# Designing a minibinder for the pilin PihA

The target is PihA, the type IV pilus major pilin from Thermodesulfobacteriota.

Target sequence: MIEVIRRLLVAGLTIGVIAGNADEITRFYDETVAQAQHLATAADLRSISNMLDHEFMKRGRYPRNRDFEKWLKRTFKESPGGELGRDHWGNQLIYKVDHSQKGFSLVSKGPDGLAGTADDLLVKGP

Starting binder: DDELDEEIEEEKGKLLAPLSFMIPFLKQIIEDVKDTLDDEEVEEIEEEIEKIIEILEILMAALSQPYKPKKDD

Predicted complex (target, then binder):
């Protein structure tokens, strides 16, 4: 009789400690993960841009839009920290080369997955 | 360009520490609930926490080894 009440009180105390800190734990996790995703994506775009410029120096032009994914797979090793051609929110990177193949843009849609929003990450070259 | 690379590396260092602290914190939660809850309840909580730890480990890898060019050897 008292044992049932004691078990409920112990369980409630444990859940209460977790729940009492749950908002802070969740917010810290979400903020840290979001910052890490943003920075990792920015670093990826920087790395891809650098190798695109090396391609330009070798061939005088950037890859065509349709060749970008194959170029990525030929140029970079697979990594445990992500999938080639996707940002760290899982969205496909948007690569566009201009008509002359002498300028490019590379866009991550960011956490909302919508192109052309304020949370886009953008790199242009040269 | 060298200055931007240095800024990225500095910011990575600022994030790796909190990410690395989250893993032992989550493992401590598993240990605390093992002392309080039934084995079945602990197993459910442990499974969800391990999924979170895997996500954190993937992000730490992404920050530590970004896109790495294939070497010409």
């Amino acid at each position: 009789m008292i044992e049932v009440i004691r078990r409920l009180l112990v369980a409630g105390l444990t859940i209460g400690v977790i729940a009492g800190n749950a908002d802070e734990i969740t917010r810290f996790y979400d903020e840290t993960v979001a910052q890490a995703q943003h920075l990792a994506t920015a670093a990826d775009l920087r790395s891809i841009s650098n190798m695109l410029d090396h391609e330009f120096m070798k061939r005088g032009r950037y890859p065509r839009n349709r060749d970008f994914e194959k170029w990525l797979k030929r140029t970079f090793k697979e990594s445990p920290g992500g999938e080639l051609g996707r940002d760290h929110w899982g969205n496909q990177l948007i690569y566009k080369v201009d008509h002359s193949q002498k300028g490019f843009s590379l866009v991550s849609k960011g956490p909302d997955g919508l192109a052309g929003t304020a949370d886009d990450l953008l790199v242009k070259g040269p | 360009d060298d200055e931007l690379d240095e800024e990225i590396e500095e910011e990575k260092g600022k994030l790796l520490a909190p990410l690395s602290f989250m893993i032992p914190f989550l493992k401590q939660i598993i240990e605390d609930v093992k002392d309080t809850l039934d084995d079945e309840e602990v197993e459910e909580i442990e499974e969800e926490i391990e999924k979170i730890i895997e996500i954190l480990e993937i992000l730490m890898a992404a920050l530590s080894q970004p896109y790495k060019p294939k070497k010409d050897d």

All structures and binding outcomes here are computed predictions, and none has been measured experimentally.

## 1. L59M

Problem. Leu59, in the binder's second helix, rests against target Val33 and Gln37. What does L59M do?

Solution. Predicted binding is reduced, and the mutant has no reliable pose. Methionine is also hydrophobic, so leucine's branched shape may matter. The starting design remains the current lead.

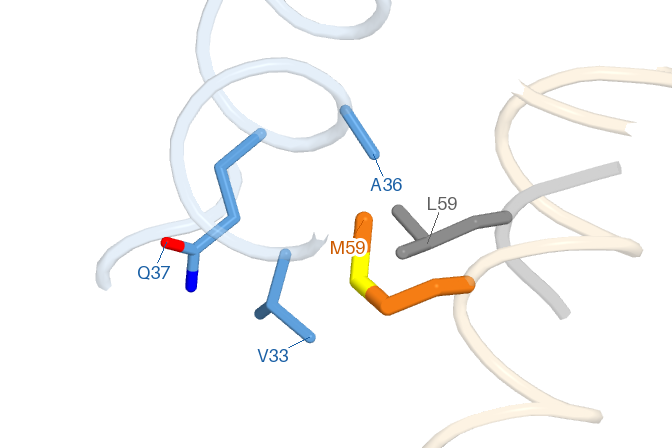
L59M beside target Val33, Ala36 and Gln37, with the old side chain gray, the new one orange and target residues blue. These views use one predicted model apiece and draw its polar contacts as dashes; the text follows the consensus of the predictions, so the two can differ.

## 2. D5Y, K12S, Y67N

Problem. Binder Asp5 forms a salt bridge with target Arg46, and Lys12 grazes target Leu39. Binder Tyr67 lies against the target's Asp44, Ile48, Phe76 and Leu84 and hydrogen-bonds to its Gly85 backbone. How do D5Y, K12S and Y67N fare together?

Solution. They reduce predicted binding and leave the pose uncertain. Removing the well-packed ring is a plausible cause, though the changes cannot be separated.

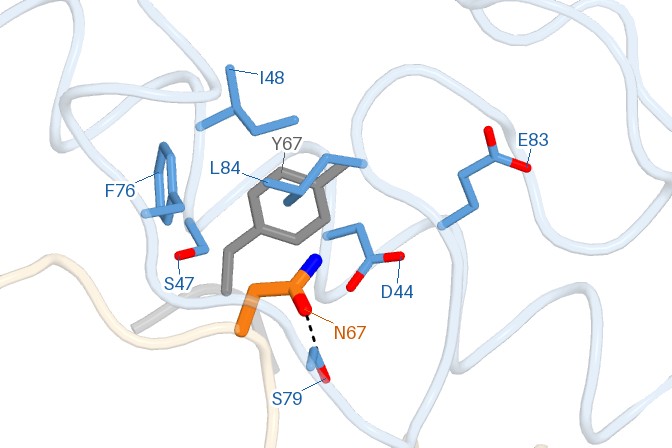
Y67N with target Asp44, Ile48, Phe76 and Leu84.

## 3. I52R, I55Q

Problem. Binder Ile52 packs against target Tyr29, which Ile55 only brushes. What follows from I52R and I55Q?

Solution. Predicted binding improves, and this mutant becomes the current lead. Arg52 keeps the packing, and both new residues hydrogen-bond to target Tyr29. Long polar side chains probably suit a tyrosine because they can both cover its ring and bond to it.

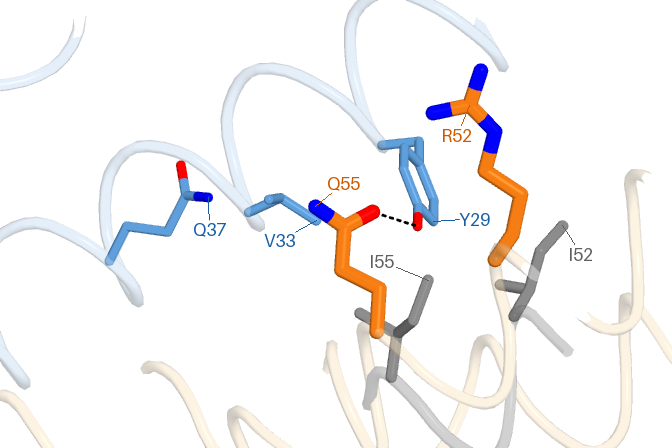
I52R and I55Q near target Tyr29, Val33 and Gln37.

## 4. D1I, I58Y, L59F

Problem. Binder Asp1 hydrogen-bonds through its backbone to target Arg46. Ile58 touches target Gly81, and Leu59 covers target Val33, Ala36 and Gln37. What happens with D1I, I58Y and L59F?

Solution. The mutant is set aside with reduced predicted binding. Ile1 and Phe59 keep the old contacts, and Tyr58 adds hydrogen bonds to target Gly81 and His88. However, binder Ala61 and Ala62 lose target Pro80 and Gly81, so the bulky rings may push that loop away.

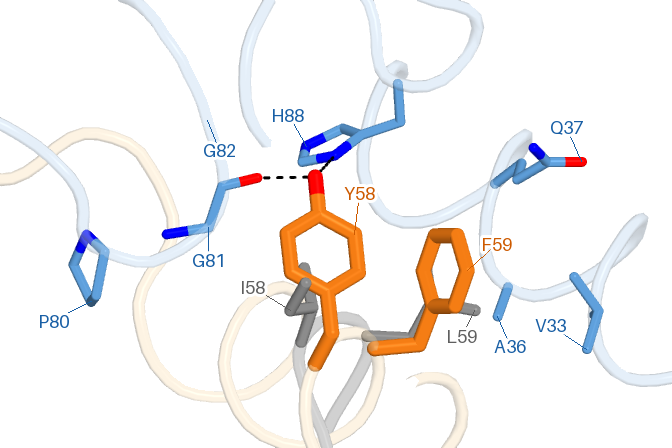
L59F and I58Y among target Val33, Ala36, Gln37, Gly81 and His88.

## 5. A62S

Problem. Binder Ala62 sits against target Gly81. Does A62S make a difference?

Solution. Predicted binding is reduced. Serine only skims target Ala40, Gly81 and His88, and its hydroxyl may give up water without finding a partner.

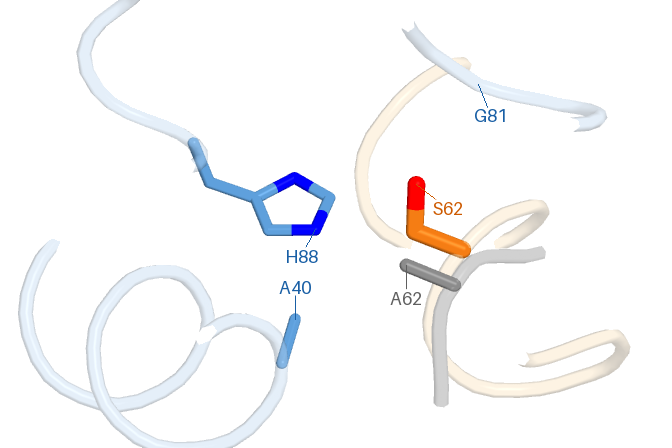
A62S near target Ala40, Gly81 and His88.

## 6. L19E, V33F, L59E

Problem. Binder Leu19 contacts target Thr32 and Ala36, binder Val33 meets target Ile15, and Leu59 covers target Val33, Ala36 and Gln37. What do L19E, V33F and L59E bring?

Solution. Predicted binding falls sharply, and no dependable pose emerges. Burying two carboxylates against an uncharged surface is probably costly, although the added phenylalanine could contribute.

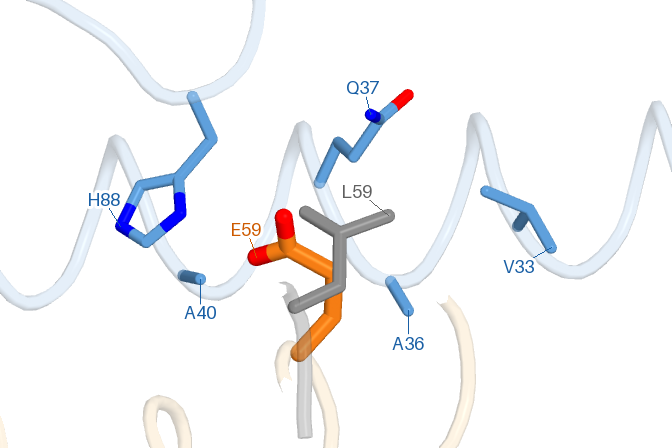
L59E with target Val33, Ala36, Gln37 and Ala40.

## 7. E11H, L59D

Problem. Binder Glu11 leans on target Leu39, while Leu59 occupies the target's Val33, Ala36 and Gln37 patch. Where do E11H and L59D take the design?

Solution. Predicted binding is greatly reduced, and the pose is unresolved. An acid at position 59 is again a suspect, but histidine's share is unknown.

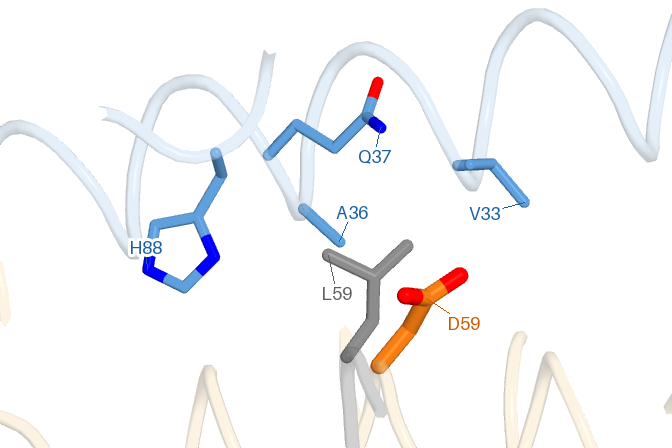
L59D facing target Val33, Ala36 and Gln37.

## 8. L19E, K70M

Problem. Binder Leu19 touches target Thr32 and Ala36. Lys70 runs along target Arg74 to Lys77, hydrogen-bonding to the Lys73 and Thr75 backbones. What is the effect of L19E with K70M?

Solution. The mutant suffers a large drop in predicted binding and cannot be placed reliably. L19E is shared with mutant 6, which suggests, without proving, that charge is unwelcome there.

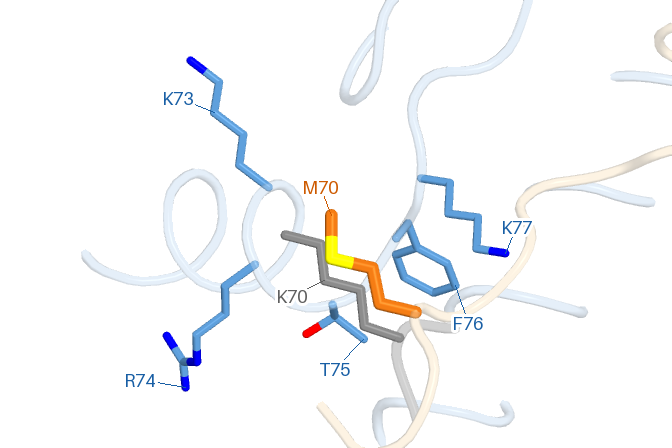
K70M alongside target Lys73 to Lys77.

## 9. L26V

Problem. Binder Leu26 makes only glancing contact with target Tyr29. How much does L26V matter?

Solution. Predicted binding is sharply reduced. Val26 has no lasting target contact, and binder Pro18 loses target Thr32. These small losses hardly explain the drop; short, beta-branched valine may weaken the binder's helix or its internal packing.

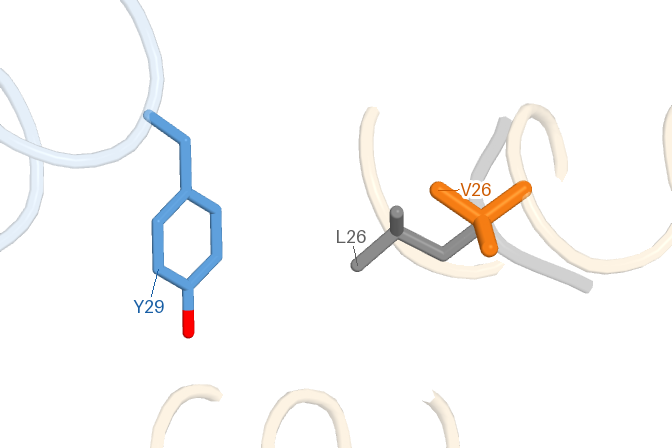
L26V near target Tyr29.

## 10. D5P, D32A

Problem. Binder Asp5 pairs with target Arg46, and Asp32 just reaches target Ala11 and Thr14. What comes of D5P and D32A?

Solution. Predicted binding is essentially unchanged, so the current lead stays. Pro5 gives up the salt bridge, while Ala32 settles against target Ala11, Thr14 and Ile15. The effects may cancel, or both may be small.

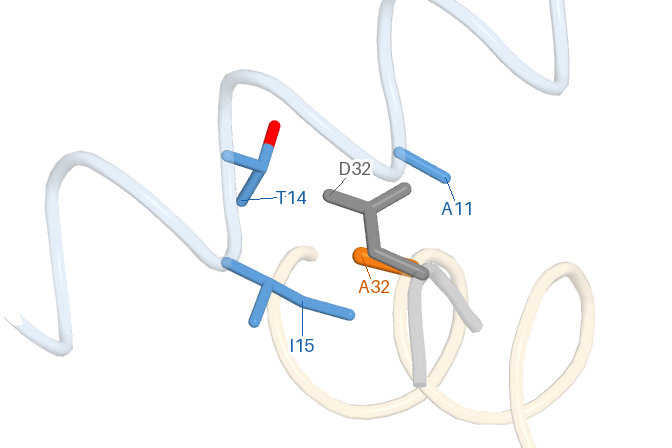
D32A beside target Ala11, Thr14 and Ile15.

## 11. I8M

Problem. Ile8, in the binder's first helix, contacts target Leu39. How does I8M compare?

Solution. This single change improves predicted binding and joins the current lead. Met8 reaches target Ala42 and Ala43, where its longer, flexible chain likely covers the small methyl groups better. The gain comes despite binder Lys71 now lying near target Lys58, a like charge.

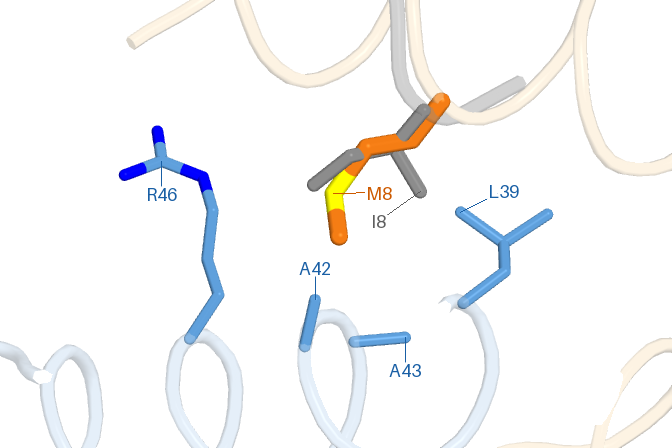
I8M with target Leu39, Ala42, Ala43 and Arg46.

## 12. L19F, F25W, L59V

Problem. Binder Leu19 meets target Thr32 and Ala36, Phe25 meets target Ile25, and Leu59 spans target Val33, Ala36 and Gln37. What do L19F, F25W and L59V yield?

Solution. Predicted binding is much reduced. The new rings keep the old partners, but Val59 retains only target Ala36. Other contacts shift, with binder Leu15, Pro18 and Ala61 each losing one. Valine may be too short, or the rings may displace the helix.

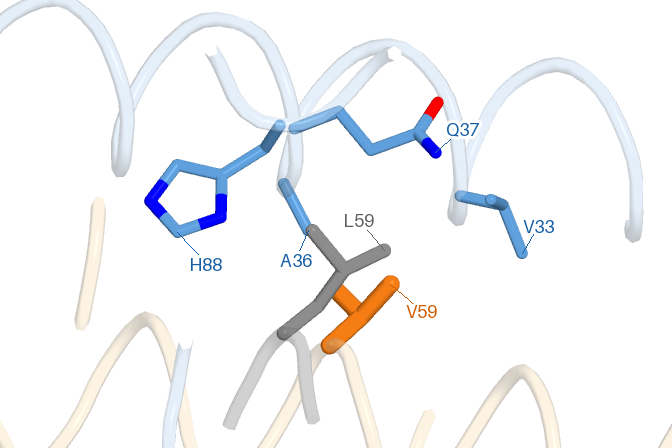
L59V near target Val33, Ala36 and Gln37.

## 13. K12A, D32S

Problem. Binder Lys12 now rests on target Leu39, and Asp32 has no stable partner. What happens with K12A and D32S?

Solution. Predicted binding is about unchanged, and neither change is kept. Ala12 scarcely reaches target Leu39, but binder Met8 picks up that contact, perhaps compensating. Ser32 touches target Ala11.

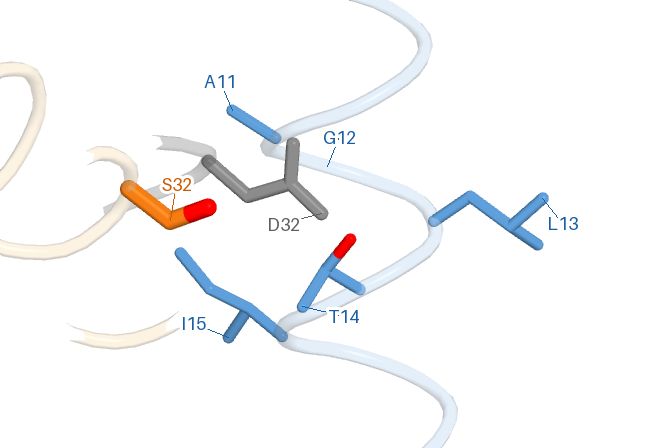
D32S beside target Ala11, Thr14 and Ile15.

## 14. Q28F, L63M

Problem. Binder Gln28 makes no persistent target contact, while Leu63 packs against target Leu39 and Ala40. How do Q28F and L63M perform?

Solution. The pair reduces predicted binding. Phe28 finds target Thr14, but Met63 trades target Leu39 for Ala36, and binder Leu19 and Ala62 each lose a contact. Disturbed central packing may outweigh a gain at the edge.

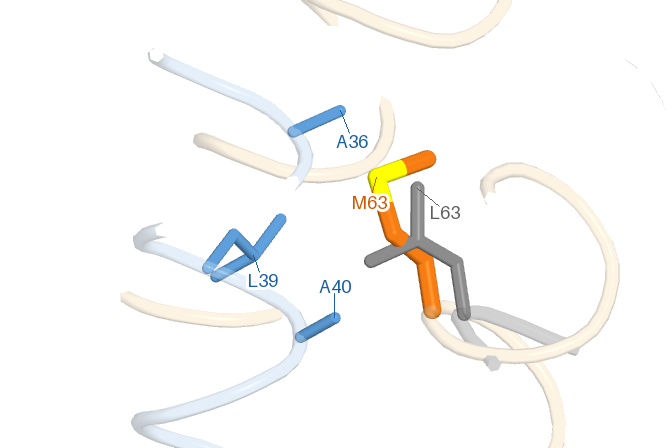
L63M with target Ala36, Leu39 and Ala40.

## 15. I58V, K70W

Problem. Binder Ile58 touches target Gly81, and Lys70 follows target Lys73 to Lys77. What results from I58V and K70W?

Solution. The current lead stands, with predicted binding virtually unchanged. Val58 still meets target Gly81. Trp70 loses target Arg74, keeps both hydrogen bonds and adds one to the target's Phe76 backbone. Main-chain pairing probably matters more here than lysine's charge.

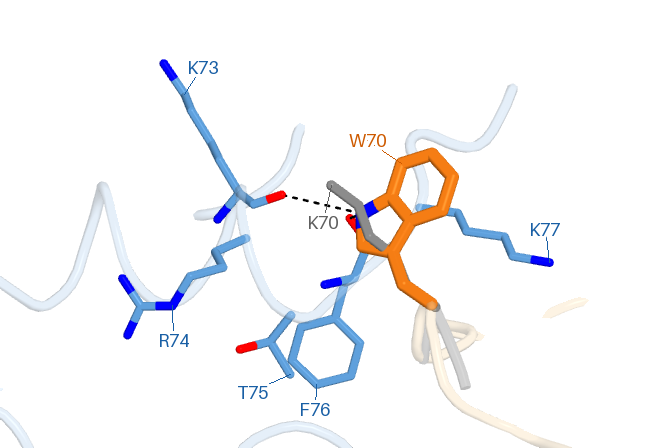
K70W alongside target Lys73 to Lys77.

## 16. K12L, Y67D

Problem. Binder Lys12 contacts target Leu39, and Tyr67 nestles among target Asp44, Ile48, Phe76 and Leu84. What do K12L and Y67D do?

Solution. Predicted binding is reduced. Leu12 keeps its partner. Asp67 gains backbone hydrogen bonds with target Asp44 and Ser47, but loses target Ile48, Leu84 and Gly85 and brings its charge close to that of Asp44. As with Y67N, a short polar residue seems a poor substitute for the ring.

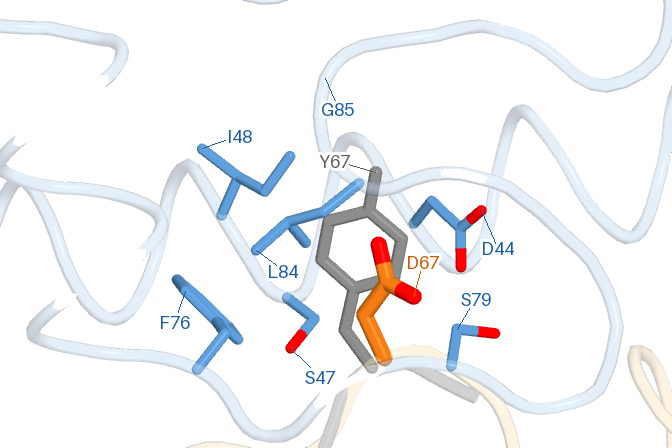
Y67D among target Asp44, Ser47, Ile48, Phe76 and Leu84.

## 17. D1S, E11Q, L26Y

Problem. Binder Asp1 bonds through its backbone to target Arg46, Glu11 lies on target Leu39, and Leu26 brushes target Tyr29. What is the outcome of D1S, E11Q and L26Y?

Solution. Predicted binding is improved, and all three changes enter the current lead. Ser1 and Gln11 preserve the old contacts, while Tyr26 packs against target Ile25. Binder Arg52 and Gln55 lose their hydrogen bonds to target Tyr29, with Arg52 bonding to target Thr26 instead. The new packing, or removing a charge beside target Leu39, may help, but no change is isolated.

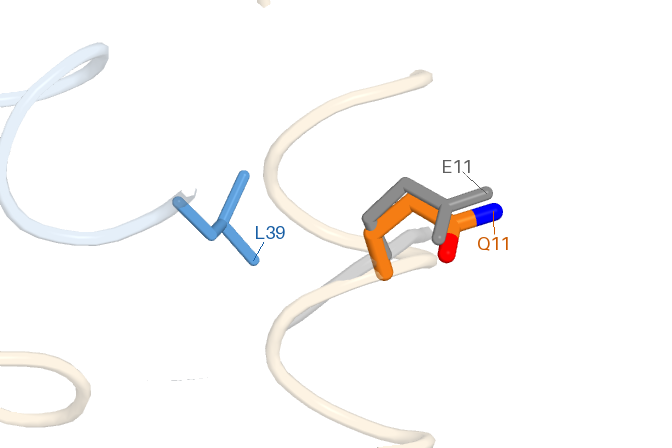
E11Q beside target Leu39.

## What the predictions favor

The best design is mutant 17, which carries D1S, I8M, E11Q, L26Y, I52R and I55Q. Its modelled interface is confident, and predicted binding is greatly improved over the start.

Final binder: SDELDEEMEEQKGKLLAPLSFMIPFYKQIIEDVKDTLDDEEVEEIEEEIEKRIEQLEILMAALSQPYKPKKDD

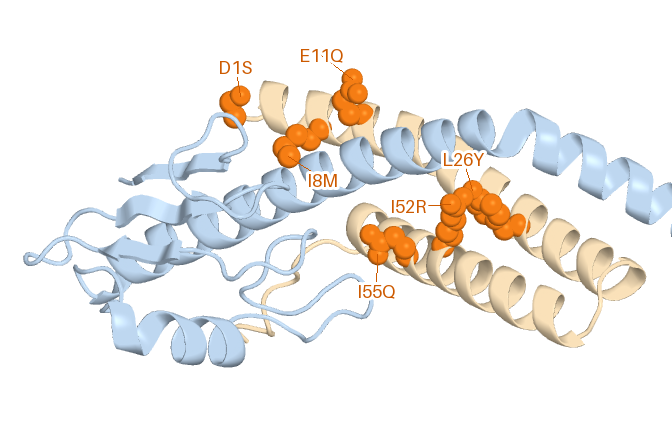
The final complex, with the target pale blue, the binder pale orange and side chains that differ from the start as orange spheres.

The predictions favor hydrophobic cover along the target helix from Phe28 to Ala43, supplied by binder Met8, Leu15, Pro18, Leu19, Met22, Leu59 and Leu63. Position 8 benefits from methionine's reach, while every mutant replacing Leu59 does worse. Near target Ile25, Thr26 and Tyr29, the favored combination is a large residue at binder position 26 and long polar ones at 52 and 55.

In the binder's tail, the predictions favor tyrosine at 67, against target Ile48, Phe76 and Leu84, and backbone pairing from 68 and 70 to target Lys77 and Thr75. Binder positions 5, 12, 32 and 70 appear more tolerant.

Avoid serine at binder position 62 and valine at 26. Acids at 19, 59 or 67 and paired aromatics at 58 and 59 also look unfavorable, although that evidence comes only from combined changes.